The binder in this run, a nanobody, covered a largely helical patch of Shewanella peptide deformylase, edged by loops and a strand. The surface mixed exposed hydrophobic side chains with charged and polar ones.

Target sequence: MTQVQVAAIVTTGAEVLYRQALPVTEFNAALGELARTLMLTMEQASGVGIAAPQIGVSQRLFIVASRPNERYPDAPEMAPLLMVNPELLGHSEETEDGEEGCLSVPGTRLSIARYRWVDARWQDAQGKHHQQRLDGFIARIFQHELDHLDGITLLERIQLQERSPA

Starting nanobody: QVQLVETGGGLVQAGGSLRLSCAASGNISSFHIIGWYRQAPGKQRELVAAILLFDRTVYADSVQGRFTISRDNAKNAVYLQMNSLTPEDTAVYFCNAVFLDEEDPYKVTDYWGQGTQVTVSS

Computed backbone of the complex, before any changes:
């Protein structure tokens, strides 16, 4: 029986949240254990996504797992999807504002502009490549988690987006 | 209270270069975000480049590869090196510095300079 436990979620101030995560180069049992830890941690926190830096691991992988919950009652349901070495290949010209919270920024919900759709590429746990256009809330989760891999939290993202006229 | 003063703007021909400077009256190493925005007539103020915590830098897509942001903590200054300028880069450029409250993420304090005009002739 695998002894995979829920990890502590790091919060704002932890250096790992502000660094660029490193690519995954080995698709082995340790990667599988990390993916299970992310899943358990996300599910305990009722999250719709989680990135490895949020549990103190500076590696490029995250989970996208849209489903309805108390924070996002209208979220579309999907099977959880592990994305390793994710890439944003293209995106819509248009953005859409939406409320986002973050497990690493407790008690905060912010209106964040994200692209309406993205063309994403990633690897699964065995290193096989996938590519798909994501849209709507699922695209929003993807972009949110990708920011974590690039050292950007919601607190930075809100300040970097286009500002309203003074 | 922090004051930001931009210098280095002016008129330059397309293909040319300019270096903007932003002098701060406070310790720039204490800001969570410090960087540059620009505003062309009739348009919204848009991000150009910023330095985040741990010297992580971000750039607008339109300037990537042409502009470089840097800072000198000893001089309390932030710089924007602008190369390969085009008329679309014509705008007022503003220095911006942001403090984020550790206990209240909605309590943001930011500071803006007065702006410096950059005009790129074709």
């Amino acid at each position: 029986m695998t002894q995979v436990q829920v990890a502590a979620i790091v919060t704002t101030g932890a250096e790992v949240l502000y660094r660029q995560a490193l690519p995954v180069t080995e698709f082995n049992a340790a990667l599988g254990e990390l993916a299970r830890t992310l899943m358990l941690t996300m599910e305990q926190a009722s999250g719709v996504g989680i990135a490895a830096p949020q549990i103190g691991v500076s590696q490029r992988l995250f989970i996208v797992a849209s489903r309805p919950n108390e924070r996002y009652p209208d979220a579309p349901e999907m099977a959880p999807l592990l994305m390793v070495n994710p890439e944003l290949l293209g995106h819509s010209e248009e953005t859409e504002d939406g409320e986002e919270g973050c497990l690493s920024v407790p008690g905060t919900r912010l209106s964040i502009a994200r692209y309406r759709w993205v063309d994403a590429r990633w690897q699964d746990a065995q290193g096989k490549h996938h590519q798909q256009r994501l849209d709507g809330f699922i695209a929003r989760i993807f972009q949110h988690e990708l920011d974590h891999l690039d050292g950007i939290t919601l607190l930075e993202r809100i300040q970097l987006q286009e500002r309203s006229p003074a | 209270q922090v004051q930001l003063v931009e210098t280095g703007g002016g008129l330059v021909q397309a293909g040319g270069s300019l270096r903007l400077s932003c002098a701060a009256s406070g310790n720039i190493s204490s800001f969570h975000i410090i960087g540059w925005y620009r505003q062309a007539p009739g348009k919204q103020r848009e991000l150009v480049a910023a330095i985040l915590l741990f010297d992580r830098t971000v750039y607008a897509d339109s300037v990537q590869g042409r502009f470089t942001i840097s800072r000198d903590n000893a001089k309390n200054a932030v710089y924007l090196q602008m190369n390969s300028l085009t008329p679309e880069d014509t705008a007022v450029y503003f220095c911006n510095a942001v403090f984020l409250d550790e206990e209240d993420p909605y309590k943001v304090t930011d500071y803006w300079g007065q702006g410096t005009q950059v005009t790129v002739s074709s």

Residues are numbered sequentially along each chain, not by an antibody scheme. All structures and binding outcomes here were computed, and no affinity was measured. In each round, mutations were made in the working design, the best nanobody so far, and the variant was compared with it.

## Round 1: F54K/R56F/P105R

F54K/R56F/P105R probably impaired binding severely. In the binder's CDR2, F54 had packed on target E15 and Y18, and R56 had hydrogen-bonded to the backbone of target D150. In CDR3, P105 had rested on target T108 and L155. The variant could not be placed reliably on the target. Trading two nonpolar rings for charges and removing a hydrogen-bond donor could each have been costly.

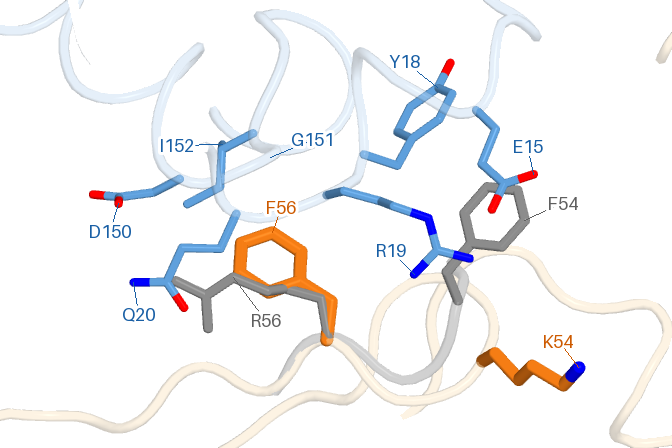
R56F and F54K laid onto the earlier pose near target E15, Y18 and D150, with old side chains in gray, new ones in orange and target residues in blue. In every panel, a dashed line is a polar contact in that particular model; the text goes by what most predictions agree on, which may be fewer bonds.

## Round 2: R56G/P105F/D110W

With R56G/P105F/D110W applied, binding was presumably much reduced. Glycine had no side chain to reach target D150, and phenylalanine added bulk where P105 had met target T108 and L155. Tryptophan could not replace the salt bridge from CDR3 residue D110 to target R163. No dependable pose emerged, and the blame could not be divided.

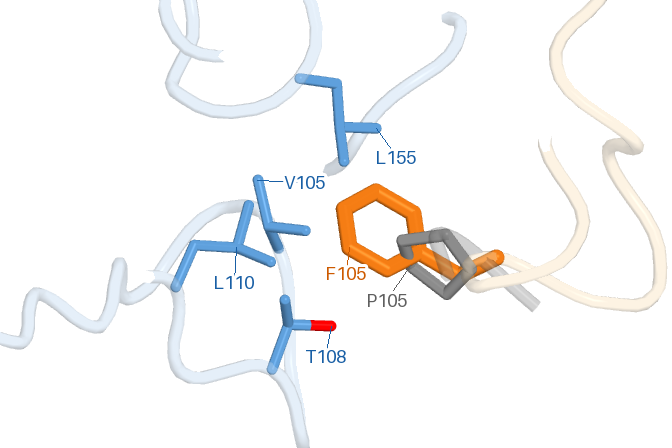
P105F laid onto the earlier pose beside target T108, L110 and L155.

## Round 3: L52I/R56G/V98S

According to the structural model, L52I/R56G/V98S greatly decreased binding. L52 in CDR2 had lain against target E156 and L160, and V98 in CDR3 against target Q159. Isoleucine moved a branch closer to the backbone, serine gave up nonpolar surface, and the arginine at 56 was again missing. The pose was too uncertain to show which mattered.

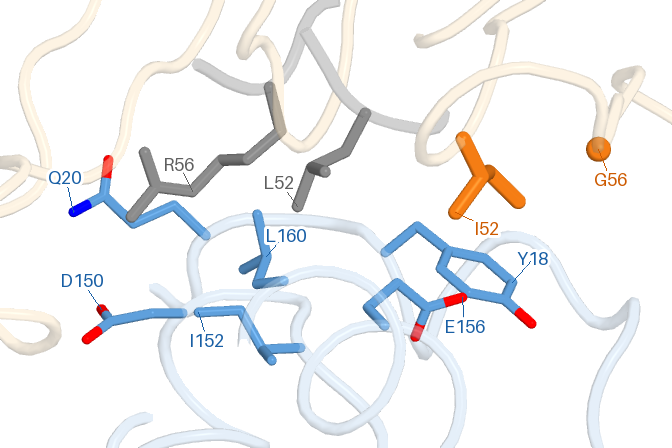
L52I and R56G near target D150, I152, E156 and L160.

## Round 4: I33N/L52F/N96Y

The I33N/L52F/N96Y variant probably bound far less strongly. I33 in CDR1 had packed on target E156 and Q159, sharing E156 with L52, while N96 in CDR3 had only grazed target R163. No trustworthy complex was predicted. A polar residue at 33 and two larger rings may have spoiled the fit along this helix.

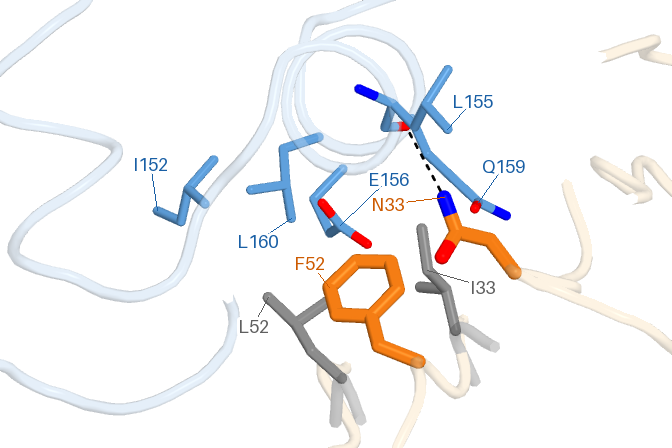
L52F and I33N beside target E156, Q159 and L160.

## Round 5: Y106E/V108A/D110R

As for Y106E/V108A/D110R, all in CDR3, the binder was predicted to end up binding about as well as before, but in a different pose. Y106 had packed on target T108 and L110 and hydrogen-bonded to the backbone of R109; E106 lay against target Q20 instead. V108 had touched target Q159, whereas A108 found no steady partner. R110 packed on target Y18 and paired with E156, replacing the salt bridge to R163.

Because the binder had moved, this did not show that the old contacts were dispensable in the original pose. The starting nanobody remained the working design.

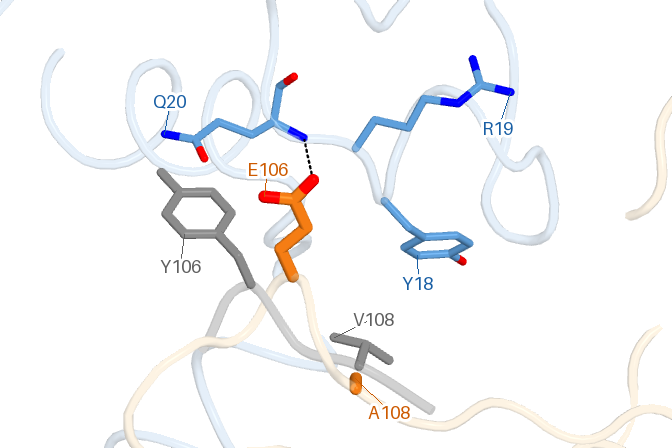
Y106E and V108A, with the old binder laid onto the new pose, near target Y18, R19 and Q20.

## Round 6: D110I

Versus the working design, the D110I variant was probably a much weaker binder. Isoleucine removed the charge that had paired with target R163, and no credible pose remained. This single mutation suggested that the original pose depended on the salt bridge. The only replacement of D110 tolerated so far had come with other mutations and another pose.

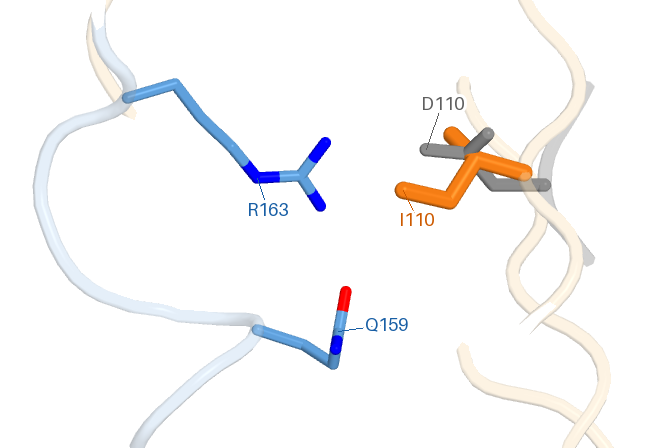
D110I laid onto the earlier pose beside target Q159 and R163.

## Round 7: R56E

R56E probably impaired binding sharply, and the model could no longer settle on a pose. Arginine can donate a hydrogen bond to a backbone carbonyl, as it presumably did at target D150. Glutamate cannot, and it would also have brought a negative charge near that aspartate.

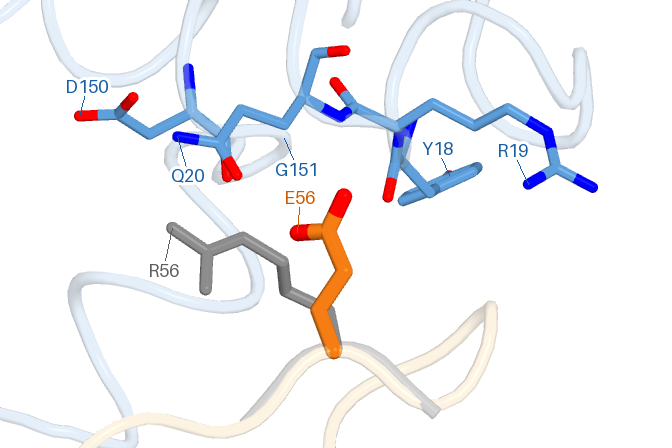
R56E laid onto the earlier pose near target Y18, Q20 and D150.

## Round 8: E102D

With E102D applied, binding was presumably maintained. Neither acid made a lasting target contact from this CDR3 position, which may explain why shortening the side chain mattered little. Elsewhere, binder L52 lost its packing on target E156 at no evident cost. The mutation was not kept.

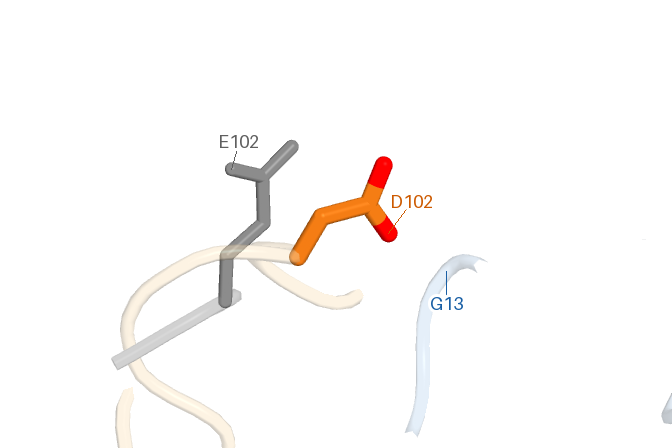
E102D shown with target G13.

## Round 9: L52R/L53G/F54Y

According to the structural model, L52R/L53G/F54Y decreased binding by a wide margin. These CDR2 residues had formed a hydrophobic run, with L52 on target E156 and L160, L53 on Y18, and F54 on E15 and Y18. Adding a charge, deleting a side chain and adding a hydroxyl plausibly disrupted that packing, though no reliable pose was available to confirm it.

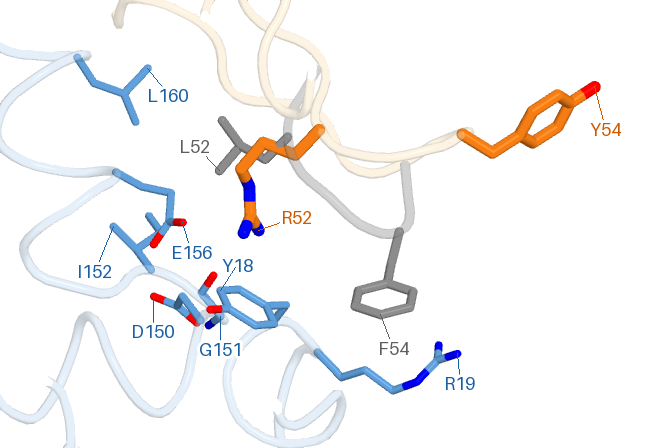
L52R and F54Y laid onto the earlier pose near target Y18, E156 and L160.

## Round 10: F54Y/R56G/D110G

The F54Y/R56G/D110G variant probably bound much less strongly. The glycines removed the side chains that had held target D150 and R163, and the binder's placement became uncertain. Since single replacements at 56 and 110 had already been damaging, little could be inferred about tyrosine at 54.

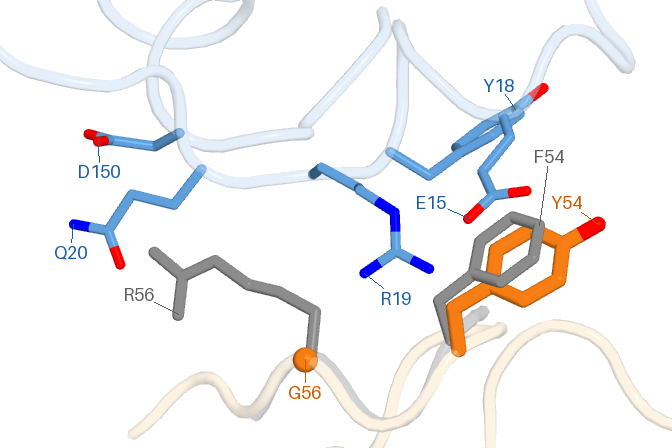
F54Y and R56G laid onto the earlier pose near target E15, Y18 and D150.

## Round 11: I34L/L53R/E103D

As for I34L/L53R/E103D, the binder ended up binding better in the prediction. Position 34 in CDR1 and position 103 in CDR3 had no stable target contact before or after. In CDR2, R53 kept the leucine's packing on target Y18 and added a salt bridge to target E156. Arginine's long stem and charged tip suited a ring lying near an acid, making it the likeliest contributor, although it was not tested alone. All three mutations entered the working design.

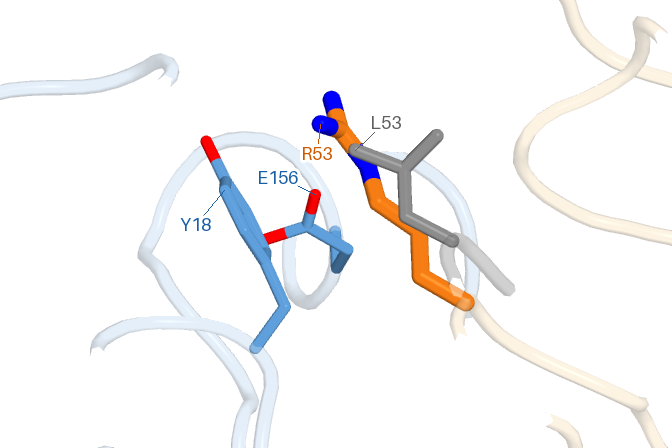
L53R beside target Y18 and E156.

## Round 12: R53H

Versus the new working design, the R53H variant was probably the stronger binder. Histidine still packed on target Y18, but the salt bridge gave way to a hydrogen bond from the backbone of residue 53 to target E156. Binder R56 also gained packing on target Q20. The salt bridge was thus apparently unnecessary, and a compact ring may have let CDR2 sit more snugly. H53 was carried forward with L34 and D103.

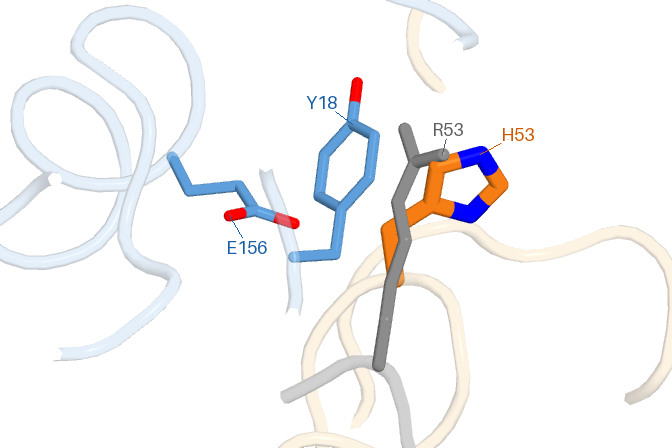
R53H beside target Y18 and E156.

## Round 13: L52Y

L52Y probably impaired binding heavily. In the working design, L52 packed on target I152, E156 and L160. Tyrosine kept E156, packed on target G151 and hydrogen-bonded to its backbone, but left both hydrophobic partners. Binder H53 lost its bond to E156, and binder V58 lost I152, while R56 gained packing and a hydrogen bond at target Y18. The larger ring seemed to shift CDR2 at a cost that the new contacts did not repay.

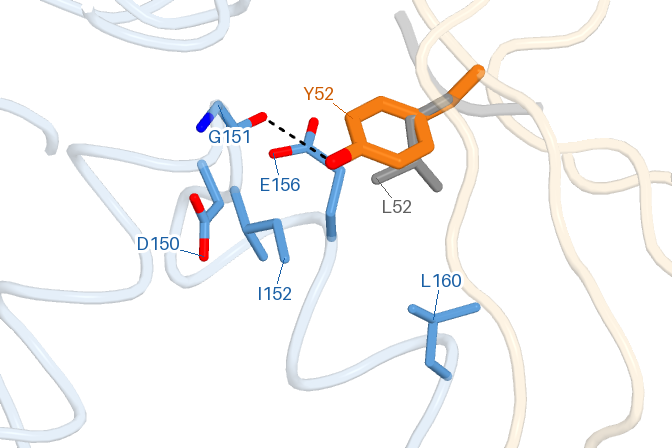
L52Y among target G151, I152, E156 and L160.

## Round 14: P105L

With P105L applied, binding was presumably reduced a great deal. Both proline and leucine packed on target L155, so the contacts did not explain the loss. Proline restricts the backbone and may have held CDR3 in a useful shape.

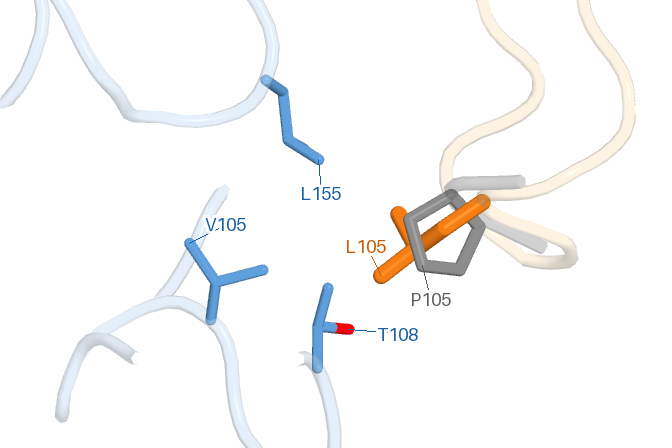
P105L near target T108 and L155.

## Round 15: R56Y

According to the structural model, R56Y decreased binding. Tyrosine retained the packing on target Q20, and it packed on and hydrogen-bonded to D150, but arginine's bond to the D150 backbone was gone.

Elsewhere, binder Y37 gained a hydrogen bond to the backbone of target Q159, F54 met target R19, and V58 met target L160. However, binder R45, L47 and H53 lost their hydrogen bonds to target R163, S164 and E156, respectively. These scattered changes suggested a small shift of the whole binder, and the mutation was not kept.

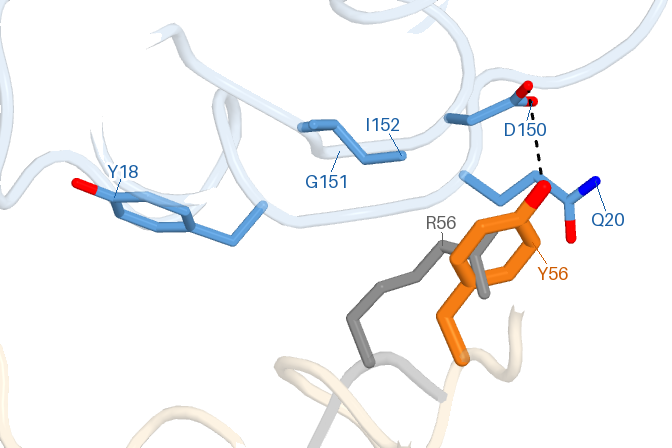
R56Y near target Y18, Q20 and D150.

## The resulting design

The best design came from round 12 and differed from the start by I34L/L53H/E103D. It was predicted to bind far better than the starting nanobody, with a confidently modelled interface.

Final nanobody: QVQLVETGGGLVQAGGSLRLSCAASGNISSFHILGWYRQAPGKQRELVAAILHFDRTVYADSVQGRFTISRDNAKNAVYLQMNSLTPEDTAVYFCNAVFLDEDDPYKVTDYWGQGTQVTVSS

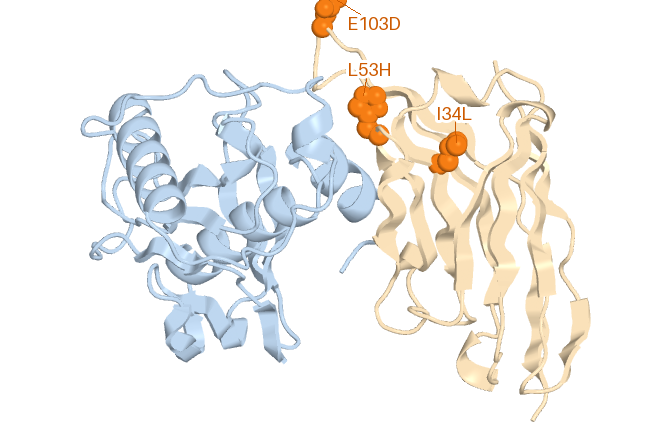
The whole final complex, with the target in pale blue, the binder in pale orange and the side chains that differ from the start as orange spheres.

## What the predictions favored

In CDR2, the predictions favored leucine at 52 against target I152, E156 and L160, histidine at 53 against Y18, and arginine at 56 reaching the backbone of D150. In CDR3, they favored proline at 105 beside target L155 and an acid at 110 paired with R163, a residue also contacted by binder Y37, R45, N96, V98 and W112.

Other parts of the interface were never tested singly. These included aliphatic I33, L100 and V108 around target Q159, aromatic F54 on target E15 and Y18, and aromatic Y106 on target T108 and L110.

The changes to avoid, by these predictions, were a bulky ring at 52, loss of the arginine at 56 or the proline at 105, and removal of the negative charge at 110 in this pose.